A helical minibinder against a rubrerythrin diiron-binding domain

The binder covers a stretch of helical surface where exposed nonpolar side chains lie among serines and charged groups. That surface belongs to a rubrerythrin diiron-binding domain-containing protein from an unclassified member of the Lentisphaerota. The structures described here are computer models, and every effect on binding is a prediction drawn from them, with nothing measured.

Target sequence: MGLIFNAREVFEIAEQIERNGGKFYRHAAQTVKDEKAKKFLLKLAEMEDVHESFFSLLKEKFSPTEEVAGLPDSENQALAYLQAMAEGKVFGNVEDITSKIAPGSSFVDIINTAIGFEKDTIVFFAAIKDLVPQDLGKNNIDSLIREEVSHIAILLGEKAKI

Starting binder, 92 residues: DEREERGERLLRGLKPEAKFTIEMLEGGGVDSLKILLSALSGFLDRLKAIKEVFGGKSEEVDEFKEKIKKKRKELYKKYLEKIEEERRRRRQ

Predicted structure:
Amino acid sequence: MGLIFNAREVFEIAEQIERNGGKFYRHAAQTVKDEKAKKFLLKLAEMEDVHESFFSLLKEKFSPTEEVAGLPDSENQALAYLQAMAEGKVFGNVEDITSKIAPGSSFVDIINTAIGFEKDTIVFFAAIKDLVPQDLGKNNIDSLIREEVSHIAILLGEKAKI
Amino acid sequence: DEREERGERLLRGLKPEAKFTIEMLEGGGVDSLKILLSALSGFLDRLKAIKEVFGGKSEEVDEFKEKIKKKRKELYKKYLEKIEEERRRRRQ
């Protein structure tokens, strides 16, 4: 018996991941003293908000009861990963996100933590990309992967200026 | 009404995101330009989805899509120039 998941639930998890990203960057902006660093982090928070809104749009294209057919056996690892993420086991909840910035964290520490989150987000998107039928959002997931890679490049570029 | 307002909100968020991404990456080397070119393709795909919220017609979306396409063409030329520079250094 294959696992059945709801495409709407997949986009709800994606939406939550982006929402957590926005919260992370805003919390990070509160802990840095440098005004340039604060503005940089707030810009990234705004970009996560845009991604959250886009996933909300994608989510609304699916009814709450619409099911996506079971996946081939080769995709069972992706389903197990999605279920773990839905239960908060991979990324944790919102409180876990904000706790990853210890008092006194440097801007470099914050950037390194942020890169980790961007990488985790890309892994999630890669896992769901092949689970969603092509006409239901696969191209849009590819688009977000490209953009999350650009977030890493932006973070690395800012780190190099330190 | 509600569809149009939603499309406007999505576009209002995407435009600054695209501009910031370009600002941060366009002055970089080969890898930075390659990532930026890929991201611009992502923005174009998202603009297509946003246009559908407007019922498939939006001059504002179309205008911004053309701005992104023009910038992508410009940056691709810059990317090829930097690849050529790297090839010359390797042959020396």

Two binder helices form the interface. The first lies against the target's Phe40, Met47, Leu57 and Ile154, among others. The second meets the target's Phe54 and the stretch from Ser143 to Ala153. Each round edits the parent, meaning the best design so far, and is judged against it.

Round 1 combines Thr21→Ile + Ile35→Ser + Phe43→Tyr, and the predicted effect on binding is a large reduction. On the first helix, Ile21 rests against the target's Met47, which threonine only grazes. On the second, Tyr43 keeps the contact with the target's Glu147, but Ser35 scarcely reaches the target's Val149, Ser150 and Ala153, which isoleucine covers. Nearby, binder Met24 gains the target's Glu158, while binder Leu25 loses Ser150. Uncovering that largely nonpolar patch is a plausible cost, although the edits cannot be separated.

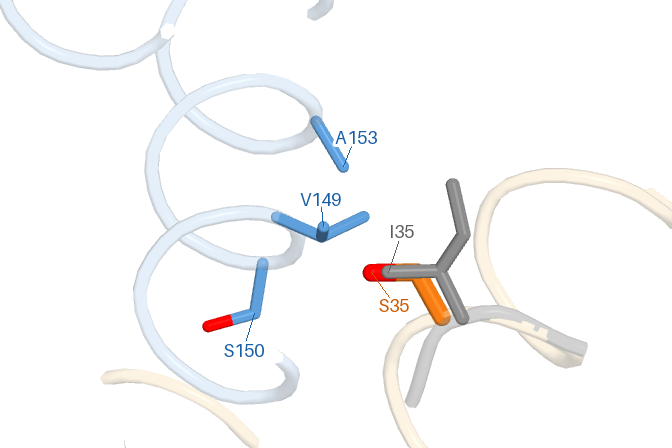
Ile35→Ser beside the target's Val149, Ser150 and Ala153, with the old side chain gray, the new one orange and target residues blue. The close-ups each come from a single predicted structure, whose polar contacts are dashed; the text follows the consensus of the predictions, so the two can differ.

In round 2, Leu10→Glu + Gly13→Leu + Glu17→Ile looks like a long step backward in the prediction. All three sit on the first helix. In the parent, Leu10 lies against the target's Ser53 and Leu57, Gly13 skims its Val50, and Glu17 touches its Met47 and hydrogen-bonds to its His51. The variant cannot be placed reliably, so its contacts are unknown. A charge beside Leu57, or a bulky side chain where glycine allows close approach, could be responsible.

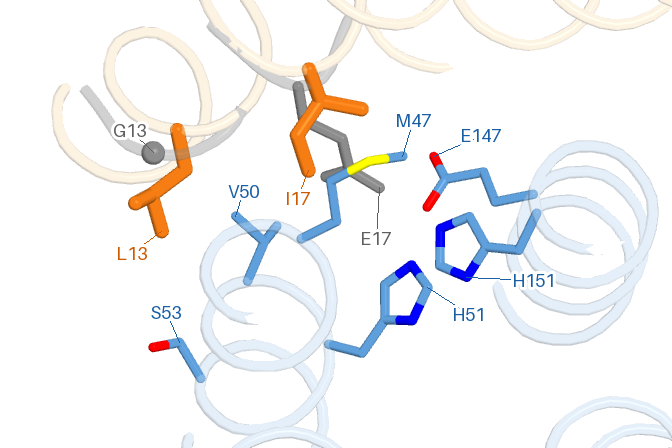
Glu17→Ile and Gly13→Leu, with the target's Met47, Val50, His51, Ser53, Glu147 and His151.

For Arg46→Leu, in round 3, the computed verdict is strongly unfavorable. From the second helix, Arg46 lies against the target's Phe54, Leu144 and Glu147 and forms a salt bridge with that glutamate. With leucine, no dependable binding arrangement emerges. Arginine offers a long hydrocarbon stem ending in a positive charge, and this site appears to need that reach, that charge or both.

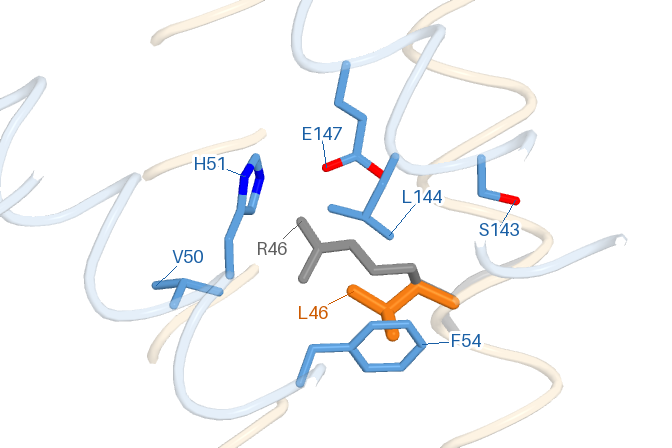
Arg46→Leu laid onto the parent's pose, with the target's Val50, His51, Phe54, Ser143, Leu144 and Glu147.

Round 4 brings Leu10→Trp + Ile35→Gly + Asp45→Ile, and modelled binding falls far below the parent's. Trp10 keeps leucine's contacts with the target's Ser53 and Leu57 and adds a hydrogen bond to the Ser53 backbone. On the second helix, Ile45 touches the target's Ser143 but gives up aspartate's hydrogen bond to it and salt bridge to Arg146. Gly35 leaves the patch around the target's Ala153 nearly bare, and binder Leu25 again loses Ser150. The resemblance to round 1 suggests, without proving, that position 35 needs bulk; glycine also tends to destabilize helices.

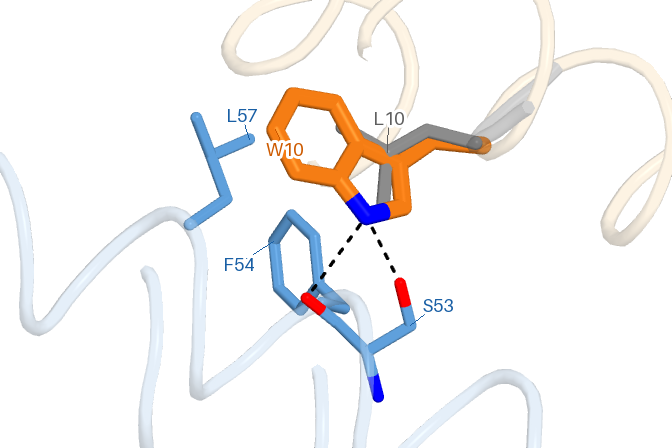
Leu10→Trp beside the target's Ser53, Phe54 and Leu57.

In round 5, Ser38→Met + Arg46→Val + Ala49→Met comes out as a major predicted setback. These second-helix edits replace the serine beside the target's Arg146, the arginine paired with its Glu147 and the alanine against its Phe54. The model finds no convincing placement. Valine, like leucine, lacks arginine's length and charge, which may be explanation enough, so little can be concluded about either methionine.

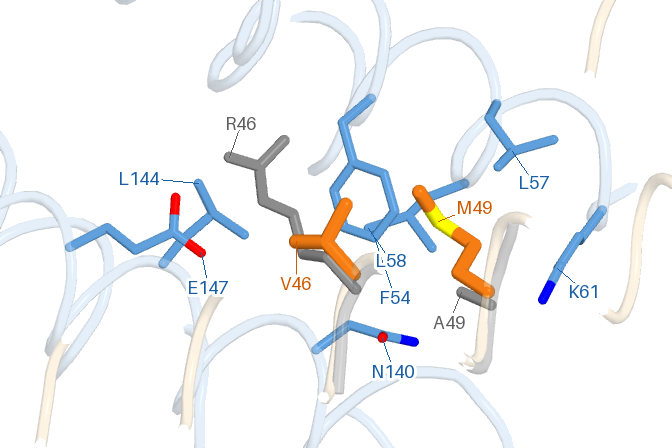
Arg46→Val and Ala49→Met laid onto the parent's pose, with the target's Phe54, Leu57, Leu58, Lys61, Asn140, Leu144 and Glu147.

Round 6 tests Arg6→Thr, and the verdict on predicted binding is neutral. Near the start of the first helix, Arg6 touches the target's Leu57 and forms a salt bridge with its Glu60. Threonine makes no lasting contact, and binder Arg46 also loses its packing against the target's Glu147. The salt bridge at position 6 seems dispensable, perhaps because water competes well for charges at an interface's edge. The starting design remains the parent.

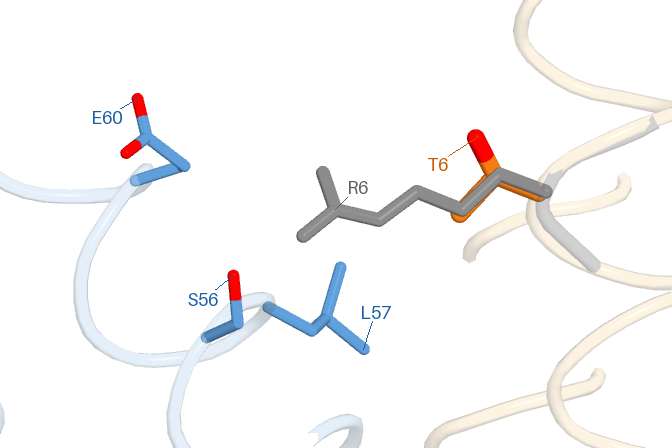
Arg6→Thr near the target's Ser56, Leu57 and Glu60.

With Arg6→Met + Glu17→Asp + Phe20→Leu, round 7 produces a steep reduction in expected binding. The variant has no trustworthy pose. Along the parent's first helix, Phe20 spans the target's Phe40, Lys43, Met47 and Ile154, a surface that the smaller leucine may cover poorly. Asp17 keeps a negative charge at a position close to the target's Glu147, with less reach toward His51. Since position 6 tolerates losing arginine, these two edits are the likelier causes.

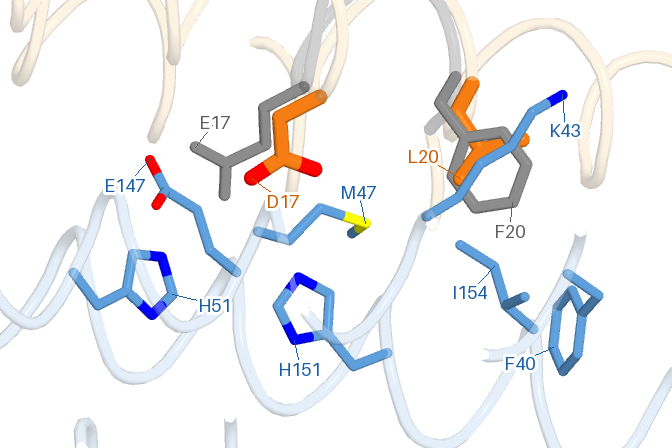
Glu17→Asp and Phe20→Leu, with the target's Phe40, Lys43, Met47, His51, Glu147, His151 and Ile154.

In round 8, Leu14→Asp appears in the model to be a large step backward. Leu14, on the first helix, only brushes the target's Val50, yet the variant cannot be positioned with confidence. So light a contact does not explain the result. The leucine may support the binder's own fold, a job for which a short, charged side chain is poorly suited.

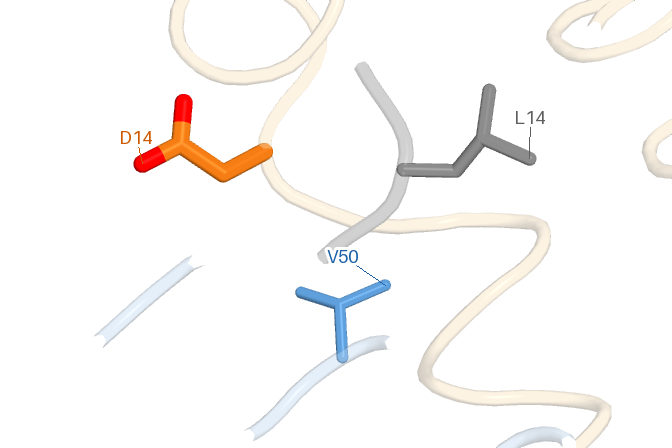
Leu14→Asp laid onto the parent's pose, beside the target's Val50.

For Asp45→Thr, in round 9, the computed verdict is favorable. The second helix gives up aspartate's hydrogen bond to the target's Ser143 and salt bridge to its Arg146. Threonine instead nestles against the target's Asn139 and Ser143, while binder Ser38 gains a hydrogen bond to Arg146. A small neutral side chain may be easier to withdraw from water here, and the arginine still has a polar partner. Thr45 is carried forward in the new parent.

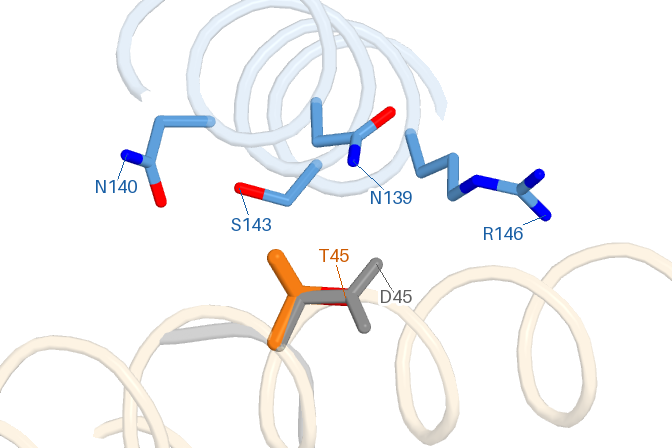
Asp45→Thr, with the target's Asn139, Asn140, Ser143 and Arg146.

Round 10 introduces Met24→Tyr + Ile35→Phe + Phe43→Asp, and the predicted effect is a severe loss of binding. In the starting design, Met24 on the first helix meets the target's Phe40 and Ile154, while the second helix sets Ile35 by its Ala153 and Phe43 against its Glu147. No reliable complex emerges for the variant. The new rings may crowd the interface, and Asp43 would put a negative charge near a glutamate, but none of these effects is isolated.

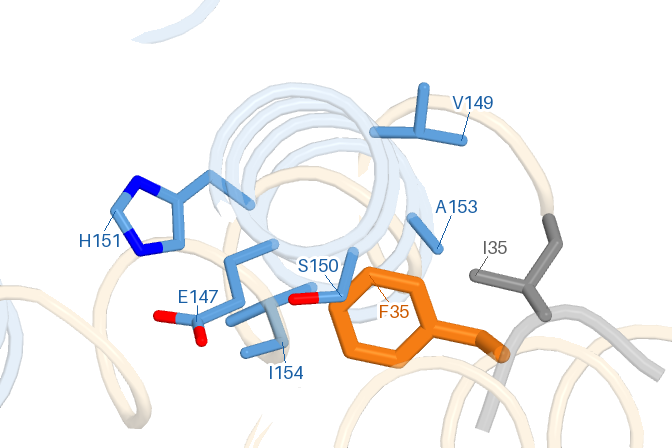
Ile35→Phe laid onto the parent's pose, with the target's Glu147, Val149, Ser150, His151, Ala153 and Ile154.

In round 11, Glu4→Lys + Glu17→Ser + Met24→Gln looks like an improvement in modelled binding. All three lie on the first helix, where position 4 makes no steady target contact before or after. Ser17 keeps touching the target's Met47, and sheds both the hydrogen bond to His51 and the like-charge approach to Glu147. Gln24 retains the target's Ile154 but loses Phe40. Relief of repulsion is a reasonable inference, though no edit can claim the credit, and Ile17 also removes that charge in the unsuccessful round 2 combination. All three edits join Thr45 in the parent.

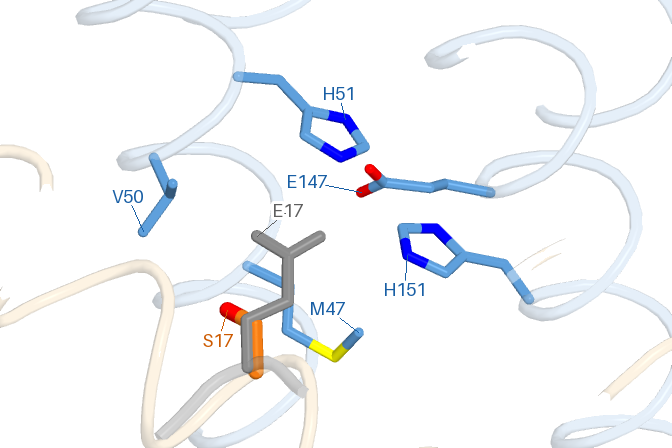
Glu17→Ser, with the target's Met47, Val50, His51, Glu147 and His151.

For Arg6→Gln + Leu25→Trp + Gly42→Lys, in round 12, the prediction is heavily unfavorable. In the parent, Leu25 on the first helix fits against the target's Ser150, Ala153 and Ile154, and Gly42 on the second just skirts its Ser143, Arg146 and Glu147. The variant finds no credible pose. Tryptophan and lysine may both demand more room than these sites offer. Losing the Arg6 salt bridge is a less likely cause, given round 6.

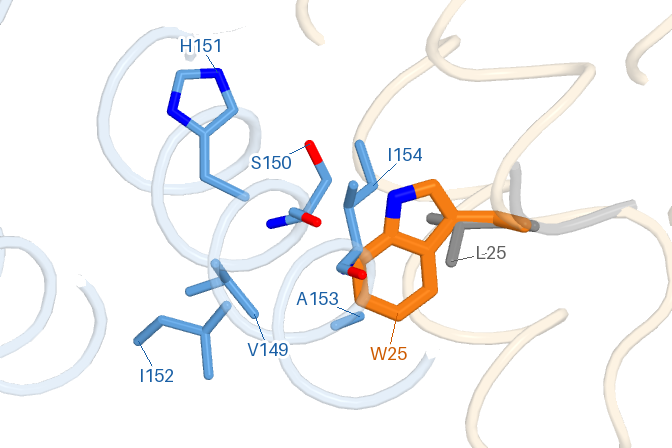
Leu25→Trp laid onto the parent's pose, with the target's Val149, Ser150, His151, Ile152, Ala153 and Ile154.

Round 13 tries Arg6→Lys, and the effect on computed binding is neutral. Lysine preserves the salt bridge to the target's Glu60 and exchanges the Leu57 contact for a hydrogen bond to Ser56. Binder Thr45 also picks up the target's Asn139. Neither removing nor rearranging the contacts at position 6 makes much difference, and the parent keeps arginine.

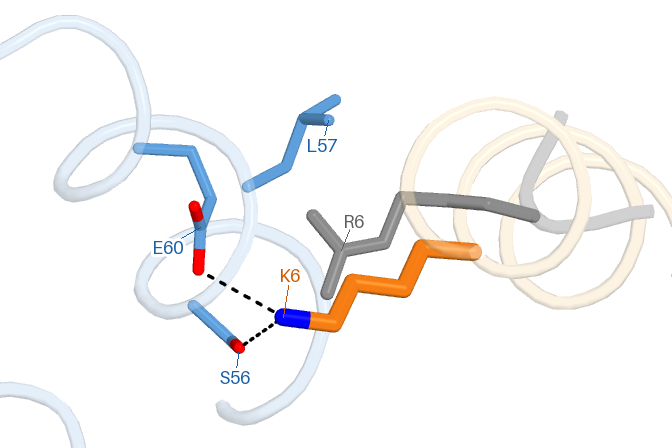
Arg6→Lys beside the target's Ser56, Leu57 and Glu60.

In round 14, Leu14→Gln reads as a substantial step backward for predicted binding. The parent's leucine again has only a glancing contact with the target's Val50, and the variant again resists confident placement. Glutamine is uncharged and favors helices, so aspartate's charge cannot be the whole story at this position. Both results point to a need for nonpolar character, possibly within the binder itself.

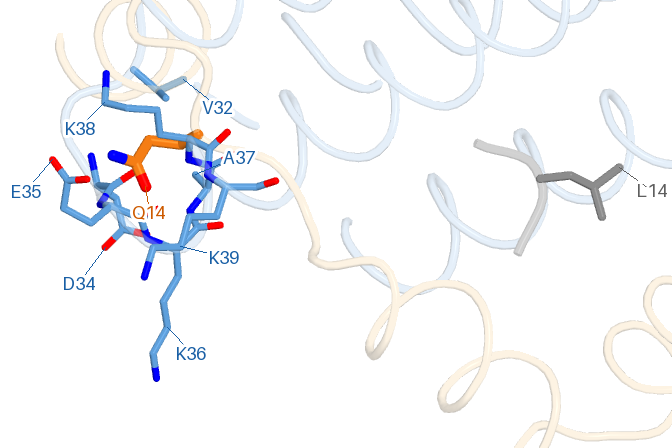
Leu14→Gln laid onto the parent's pose, with the target's Val32, Asp34, Glu35, Lys36, Ala37, Lys38 and Lys39.

For Gly27→Asp, in round 15, the modelled verdict is neutral. The position lies in the loop between the two interface helices, and neither residue holds a contact with the target. Binder Thr45 gains the target's Asn139, with no evident benefit. The loop appears to accommodate the charge, and the parent is retained.

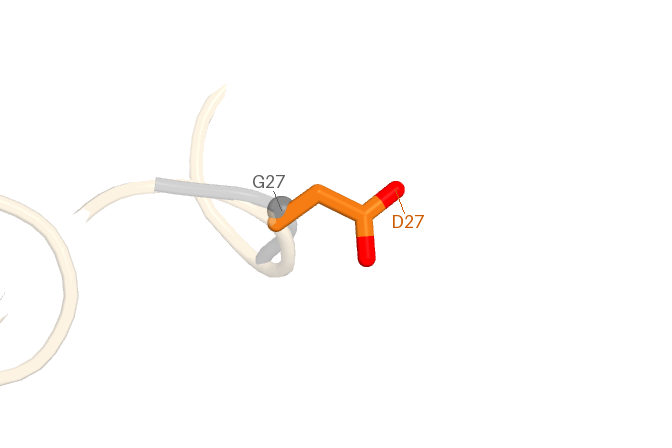
Gly27→Asp, with no target residue close enough to be drawn.

The best design overall is the one from round 11, carrying Glu4→Lys + Glu17→Ser + Met24→Gln + Asp45→Thr. It is predicted to bind far better than the starting design, and its interface is modelled with confidence.

Final binder: DERKERGERLLRGLKPSAKFTIEQLEGGGVDSLKILLSALSGFLTRLKAIKEVFGGKSEEVDEFKEKIKKKRKELYKKYLEKIEEERRRRRQ

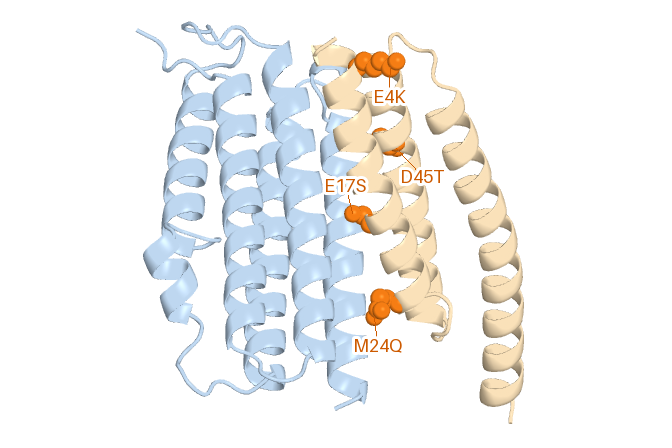
The whole final complex, with the target pale blue, the binder pale orange and the side chains that differ from the start as orange spheres.

The predictions favor a binder that keeps arginine at position 46, lying across the target's Phe54 and Leu144 and pairing with Glu147. They also favor leucine at 14, despite its slight contact. Nonpolar side chains carry much of the remaining interface: binder Leu10 and Val53 against the target's Leu57, Phe20 across its Phe40, Met47 and Ile154, Leu25 and Ile35 around its Ala153, Phe43 against its Glu147, and Ala49 against its Phe54. The case for these rests on modelled contacts and, where they are edited at all, on combined edits.

At the polar sites, the models prefer threonine to aspartate at binder position 45, beside the target's Ser143, with binder Ser38 hydrogen-bonding to Arg146. Ser17 and Gln24 are favored as a set with Lys4, while positions 6 and 27 allow some latitude. The clearest things to avoid are a polar side chain at 14 and a shorter nonpolar one at 46. More tentatively, the predictions argue against acidic groups near the target's Glu147, large changes of size at binder positions 25 and 35, and bulk in place of binder Gly13 or Gly42.